# Reading a nanobody interface, side chain by side chain

Our target is a carrier domain-containing protein from Enterobacterales: MENNMMPGSALSSDLQLIRGELYAMLAYRLGRKKADIAGRLNLAADLYVDSLDWVEIEIGVAETFGVELKENDVASMQTVDDLLRFLVEALDAQRFNGK

Our starting binder is a nanobody: QVQLVESGGGLVQAGDSLRLSCAASGRTLILFAMAWFRQAPGKEREFVAAINLADDTTYYADSVRGRFTISKDNAKNTVNLRMNSLKSEDTAIYYCAATRELPGDLSEIRGYISYWGQGTQVTVSS

Co-folded model of the target and the binder:
């Protein structure tokens, strides 16, 4: 019988861990302090992410999370929270559909 | 697929305290915020309290601010509503709700609700 009470599978704790890793990766790739990253910030307007920075972010997301960003996904993202939501949904799909 | 199950409702007297819990199960990784709403007989479902699951910030309706506290318990996979100084006007069915997106302002959370619980009755007698 599978146990419903698993450590580390609690509501929001994986979300907060993923957010922390995403902020650290963004800070590193963009040359910012982690404390300067926040979900509401616009990637282009507030963090000045350009096309070269997006290449760095795509690499960082793949290396850190094992998730591929595609051009259609990137075109729809405005804020750090948009990226977090995409990442969380991709990781959830890997867990649900993967082995 | 997320299931939300409320518990802790009941009949209490004015001035009493009560604690509601909302257990979340299923694909809970994708939840960004959770909230409590309530619906009194003959009235529309109204917002009570919300919590942002990414950063733990909270927001309350004016009618409950200072009396109710929303919190989460990661170990139990629950979001709780502690209700102090209950009044007869608090009598309602209380619903747990959750989002797959975070509005820029928690006061706008109703438009983002993706999942509702079944509700638990709270009755406050004078």
């Amino acid at each position: 019988m599978e146990n419903n009470m698993m450590p580390g599978s609690a509501l929001s704790s994986d979300l907060q861990l993923i957010r922390g890793e995403l902020y650290a990766m963004l800070a590193y790739r963009l040359g910012r302090k982690k404390a300067d990253i926040a979900g509401r910030l616009n990637l282009a307007a507030d963090l000045y992410v350009d096309s070269l920075d997006w290449v760095e972010i795509e690499i960082g997301v793949a290396e850190t999370f094992g998730v591929e960003l595609k051009e259609n996904d990137v075109a729809s993202m405005q804020t750090v929270d948009d990226l977090l939501r995409f990442l969380v949904e991709a990781l959830d799909a890997q867990r649900f559909n993967g082995k | 697929q997320v299931q939300l199950v409320e518990s802790g409702g009941g009949l209490v007297q004015a001035g009493d305290s009560l604690r509601l819990s909302c257990a979340a199960s299923g694909r809970t990784l994708i939840l960004f915020a959770m909230a409590w709403f309530r619906q009194a007989p003959g009235k529309e479902r109204e917002f009570v309290a919300a919590i942002n699951l990414a950063d733990d910030t909270t927001y309350y309706a004016d009618s409950v601010r200072g009396r109710f506290t929303i919190s989460k318990d990661n170990a139990k996979n629950t979001v709780n509503l502690r209700m102090n100084s209950l009044k007869s006007e608090d009598t309602a069915i209380y619903y747990c709700a959750a989002t797959r997106e975070l509005p820029g302002d928690l006061s706008e959370i109703r438009g983002y609700i993706s999942y509702w619980g079944q509700g638990t009755q709270v009755t406050v007698s004078s």

The site spans two target helices, around Leu15 and Val88, and a loop bearing Leu11. We number each chain sequentially, without an antibody numbering scheme. All structures and binding effects here are computed, and none has been measured. Each step modifies the best design so far, the current lead.

## 1. Positions 29 and 53

We begin with glutamine in place of the binder's Leu29 and isoleucine in place of Leu53. Leu29, in CDR1, rests against target Asp14, Val88, Leu91, Asp92 and Arg95. Leu53, in CDR2, meets target Leu11 and Ser12, and its backbone hydrogen-bonds to Gln16.

With both mutations, the binder likely ranks far below the starting design. No reliable pose emerges. Burying a polar glutamine could be costly, but we cannot separate the two changes.

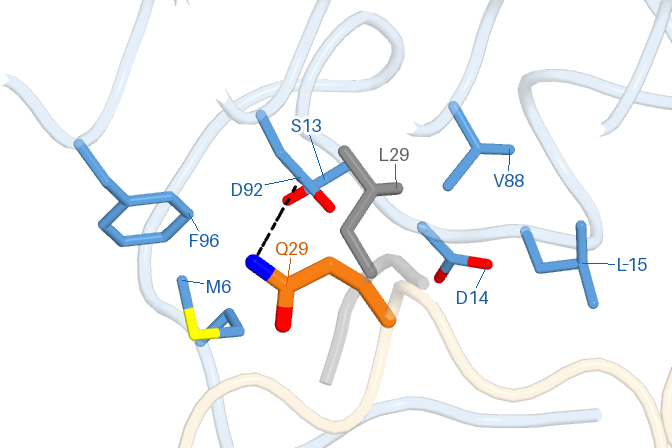
Glutamine in place of Leu29 near target Asp14, Val88 and Asp92, with the old side chain gray, the new one orange and target residues blue. Each close-up shows one of several predicted models, with close polar atoms joined by dashes; the description keeps to bonds found in a majority of the models.

## 2. Position 34

Next comes valine in place of Met34, which leans on target Leu11.

Following this mutation, the nanobody is predicted to bind more weakly. Its placement becomes uncertain. Valine is hydrophobic too, but may be too short to reach Leu11.

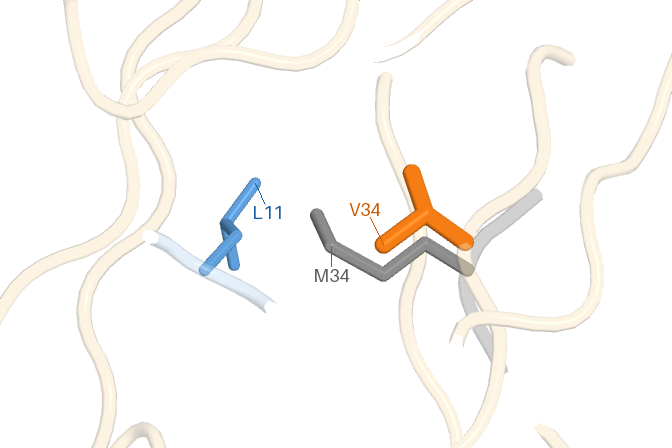
Valine in place of Met34, beside target Leu11.

## 3. Position 56

Now we put serine in place of Asp56, which hydrogen-bonds to target Gln16.

With serine, the modeled complex seems more loosely bound. The pose is unresolved, though a shorter, uncharged side chain could plausibly lose that bond.

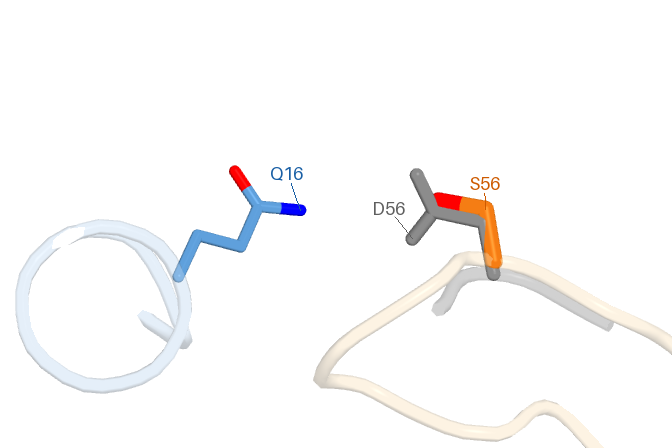
Serine in place of Asp56, beside target Gln16.

## 4. Positions 28 and 53

Here we have asparagine in place of Thr28, which grazes target Leu11, and histidine in place of Leu53, which sits against Leu11 and Ser12.

With this pair, predicted binding comes out much weaker than for the current lead. We get no trustworthy pose. Leucine's shape may matter at 53, but both of its replacements come with a second mutation.

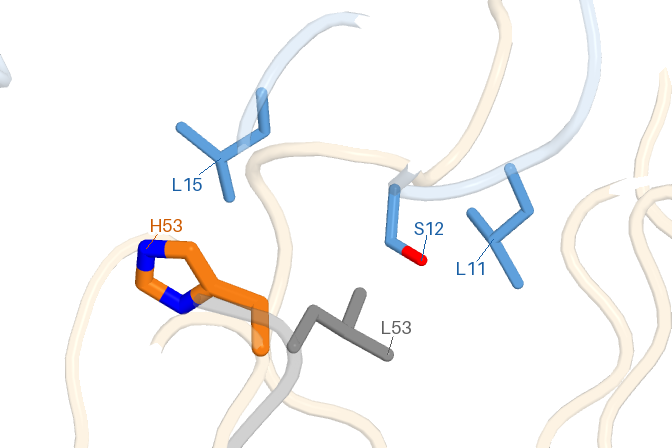
Histidine in place of Leu53, overlaid on the earlier pose near target Leu11, Ser12 and Leu15.

## 5. Positions 27 and 32

Consider tryptophan in place of Arg27 and tyrosine in place of Phe32. Arg27 forms a salt bridge with target Asp92 and lies against Phe96. Phe32 nestles among target Leu15, Leu84, Arg85 and Val88.

Carrying both, the modeled complex appears far less stable than the current lead. No clear arrangement emerges. Tryptophan cannot make the salt bridge, and tyrosine brings a hydroxyl into largely nonpolar surroundings. Either could be responsible.

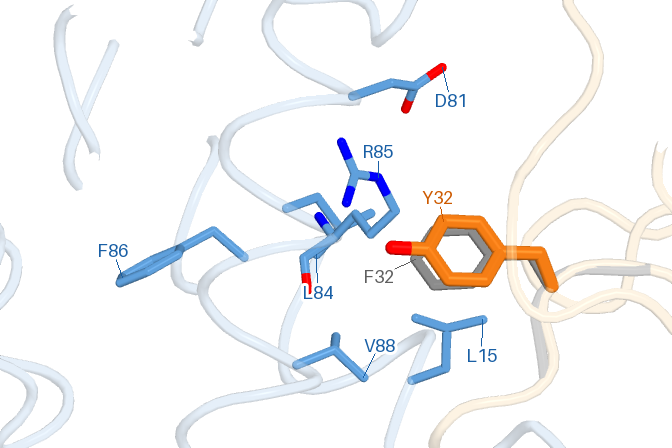
Tyrosine in place of Phe32, overlaid on the earlier pose near target Leu15, Leu84, Arg85 and Val88.

## 6. Position 31

We try tryptophan in place of Leu31, which only brushes target Leu11 and Leu15.

According to the structural model, this decreases binding. The docking is uncertain, so we can only suspect that the large ring disturbs CDR1.

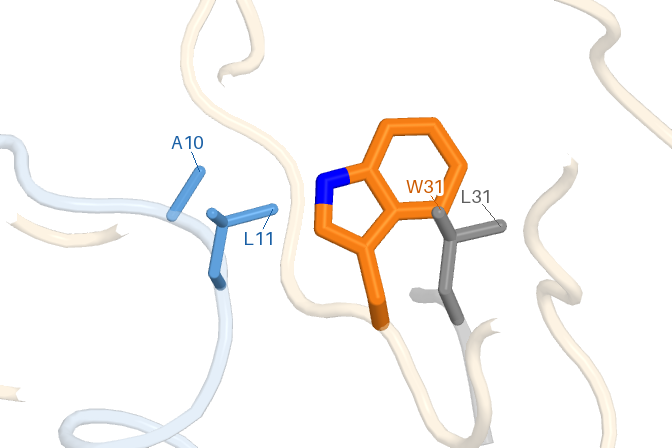
Tryptophan in place of Leu31, near target Ala10 and Leu11.

## 7. Position 102

In CDR3, we put phenylalanine in place of Leu102, which just reaches target Asp81.

With phenylalanine, the binder likely ranks above the current lead, and we carry this mutation forward. The ring settles against target Asp81, Leu84 and Arg85, while binder Phe32 gives up its contact with Leu84. A broad, flat side chain probably covers this helix face better.

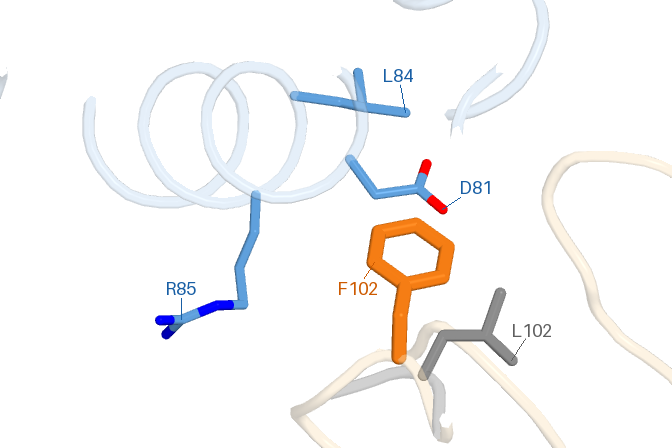
Phenylalanine in place of Leu102, with target Asp81, Leu84 and Arg85.

## 8. Position 114

Next is aspartate in place of Ser114, a CDR3 residue with no consistent target contact.

Following this mutation, we expect weaker binding than for the current lead. Asp114 also stays clear of the target. Elsewhere, binder Asn77 gains a hydrogen bond to the backbone of target Gly8, and binder Arg100 bridges to target Glu89, a pairing present at the start but missing from the current lead. These gains leave the decline unexplained.

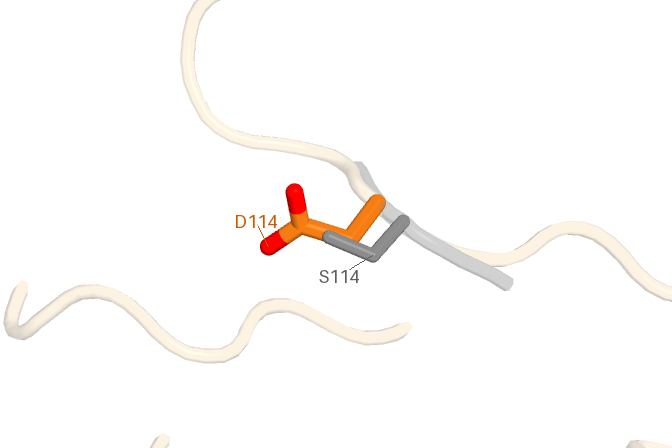
Aspartate in place of Ser114, with no target residue near enough to show.

## 9. Position 102

Now take glutamate in place of Phe102, whose ring covers target Asp81, Leu84 and Arg85.

With glutamate, the predicted complex seems far more loosely bound. It has no dependable pose. Although Arg85 offers a positive partner, losing nonpolar coverage and bringing an acid near Asp81 probably cost more.

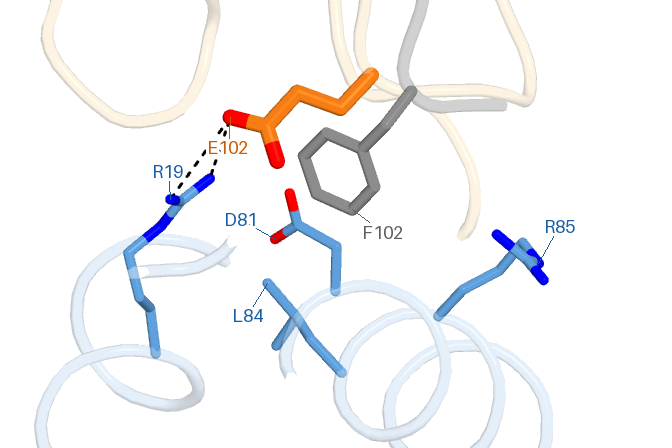
Glutamate in place of Phe102, near target Arg19, Asp81, Leu84 and Arg85.

## 10. Positions 26 and 31

This step combines tyrosine in place of Gly26, which makes no lasting target contact, with isoleucine in place of Leu31, which skims target Leu11 and Leu15.

With the two together, computed binding comes out much weaker. The binder finds no settled position. Either change might reshape CDR1.

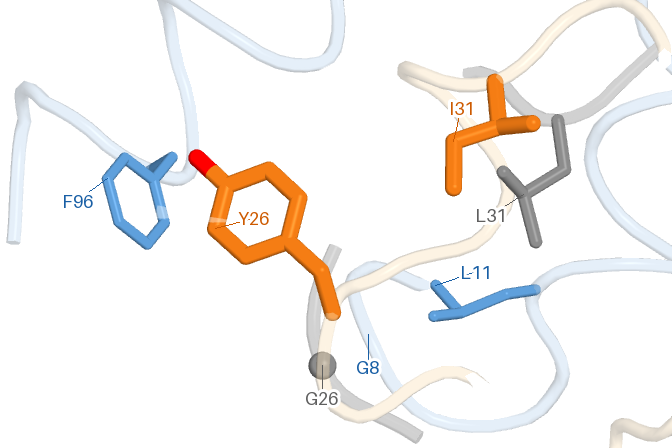
Tyrosine in place of Gly26 and isoleucine in place of Leu31, with target Gly8, Leu11 and Phe96.

## 11. Position 29

We try isoleucine in place of Leu29, which in the current lead fits among target Asp14, Ile18, Val88 and Asp92.

Carrying isoleucine, the complex appears far less stable in the prediction. Its geometry is uncertain. Isoleucine matches leucine in size but branches nearer the backbone, suggesting that shape matters here as well as hydrophobicity.

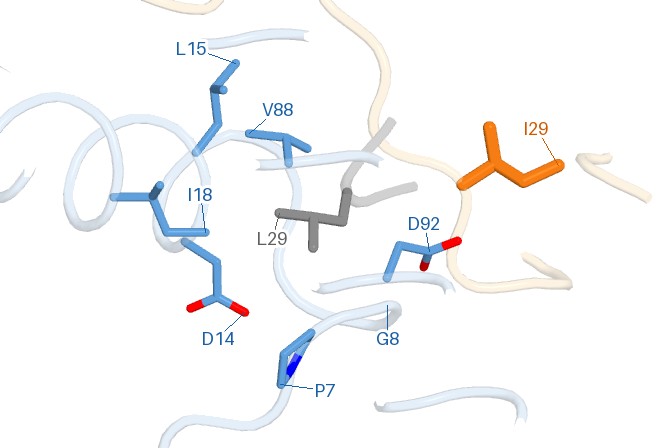
Isoleucine in place of Leu29, overlaid on the earlier pose near target Asp14, Ile18, Val88 and Asp92.

## 12. Position 26

Here is arginine in place of Gly26, which has no regular partner on the target.

According to the structural model, arginine sharply decreases binding. No convincing pose results. Glycine permits backbone angles that other residues resist, and CDR1 may need that freedom, which would also fit the tyrosine result.

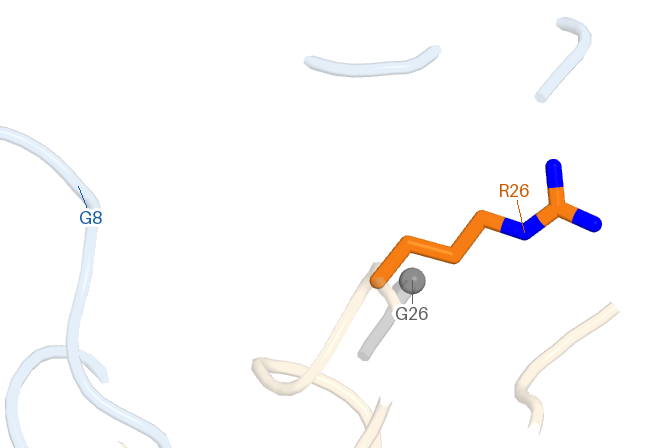
Arginine in place of Gly26, near target Gly8.

## 13. Position 29

Now comes histidine in place of Leu29, amid target Asp14, Ile18, Val88 and Asp92.

With histidine, the binder likely ranks far below the current lead. We cannot place it reliably. Alongside glutamine and isoleucine, this suggests a pocket selective for leucine's shape and nonpolar character.

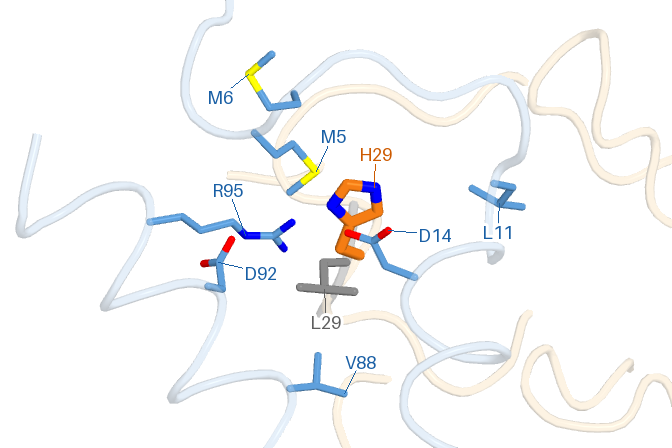
Histidine in place of Leu29, near target Asp14, Val88, Asp92 and Arg95.

## 14. Positions 99 and 108

We put serine in place of Thr99 and aspartate in place of Glu108. Neither original CDR3 residue steadily touches the target.

Following these mutations, the nanobody is predicted to bind more strongly, and becomes the current lead with both retained. Neither new residue engages the target, but binder Arg100 regains its salt bridge with target Glu89. The smaller side chains may help position CDR3. We cannot credit either individually, and step 8 shows that this bridge alone guarantees nothing.

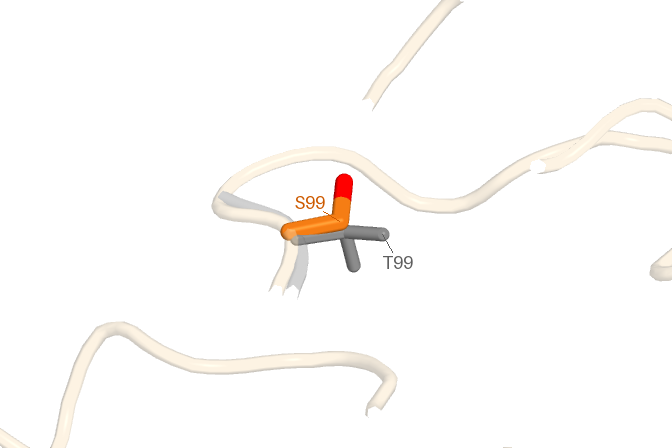
Serine in place of Thr99, with no target residue near enough to show.

## 15. Positions 34 and 114

Next we pair valine in place of Met34, which contacts target Leu11, with aspartate in place of Ser114, which stands away from the target.

With both, the modeled complex seems far more loosely bound. Neither new residue holds a target contact. Binder Ile30 leaves target Glu89, and hydrogen bonds vanish between binder Leu53's backbone and target Ser12, and between binder Asn74 and target Ser13. Each mutation was unfavorable alone earlier, so both may contribute.

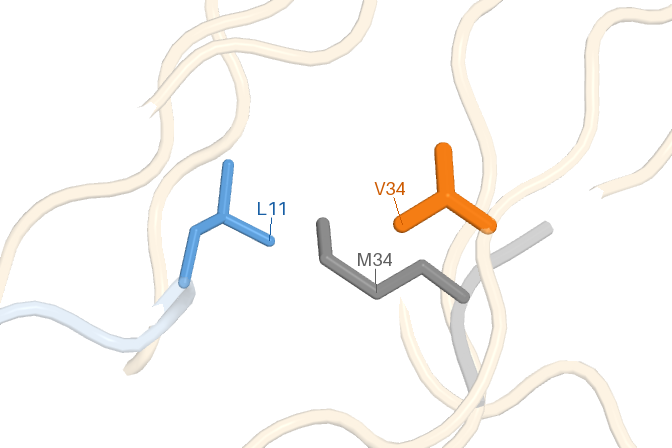
Valine in place of Met34, shown with target Leu11.

## 16. Position 34

Now the current lead receives only valine in place of Met34, the neighbor of target Leu11.

With valine alone, predicted binding comes out much weaker. Val34 only grazes Leu11, and the binder loses its Ile30 contact and Arg100 salt bridge with target Glu89, plus Asn74's hydrogen bond to target Ser13. Methionine's reach apparently helps seat the wider interface.

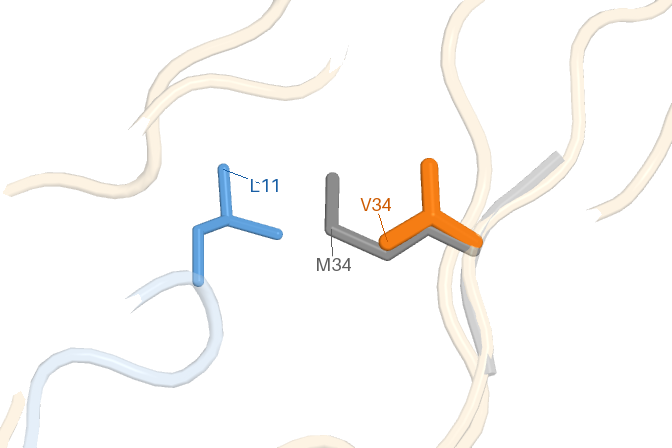
Valine in place of Met34 beside target Leu11, with the old binder overlaid on the new pose.

## 17. Positions 34 and 104

Here valine in place of Met34, again at target Leu11, accompanies serine in place of Gly104, which lightly touches target Arg40.

Carrying these mutations, the modeled complex appears far less stable than the current lead. Neither new residue keeps a steady target contact. Valine's short reach could account for the decline, leaving serine's effect unknown.

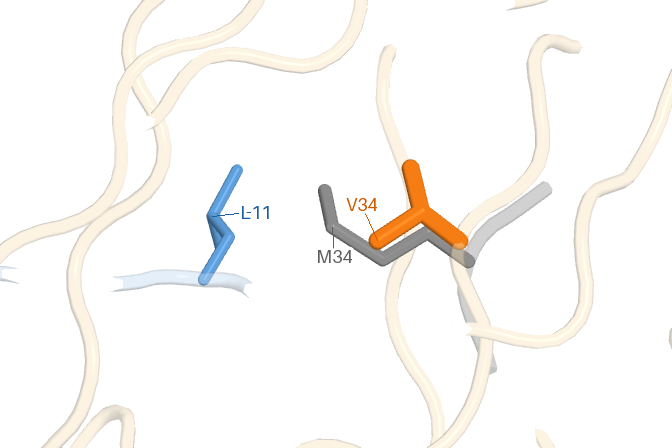
Valine in place of Met34, near target Leu11.

## What this target wants

The best design comes from step 14 and carries Ser99, Phe102 and Asp108: QVQLVESGGGLVQAGDSLRLSCAASGRTLILFAMAWFRQAPGKEREFVAAINLADDTTYYADSVRGRFTISKDNAKNTVNLRMNSLKSEDTAIYYCAASREFPGDLSDIRGYISYWGQGTQVTVSS

Its predicted binding is far better than at the start, with moderate confidence in the interface.

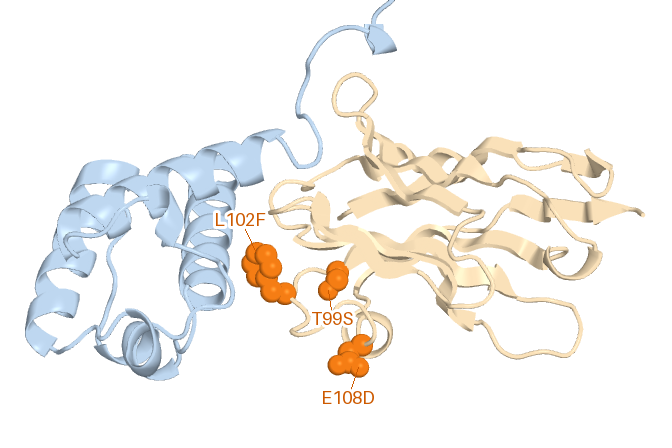
The final complex, with the target pale blue, the binder pale orange and side chains changed from the start as orange spheres.

The predictions favor well-fitted nonpolar side chains on the binder: leucine at 29 against target Ile18 and Val88, a long methionine at 34 reaching target Leu11, and phenylalanine at 102 across target Leu84 and Arg85. They also support keeping Phe32 and Leu53, though these change only in paired mutations.

Around that core, the models favor binder Asp56 hydrogen-bonding to target Gln16. They retain salt bridges from binder Arg27, Arg100 and Glu101 to target Asp92, Glu89 and Arg85, respectively, while framework Lys72, Asn74 and Asn77 hydrogen-bond along target Ser9 to Ser13.

Away from the main contacts, the predictions favor glycine at 26 and the Ser99 and Asp108 pair. They argue against isoleucine or polar residues at 29, tryptophan at 31, valine at 34, serine at 56, and the acidic replacements at 102 and 114.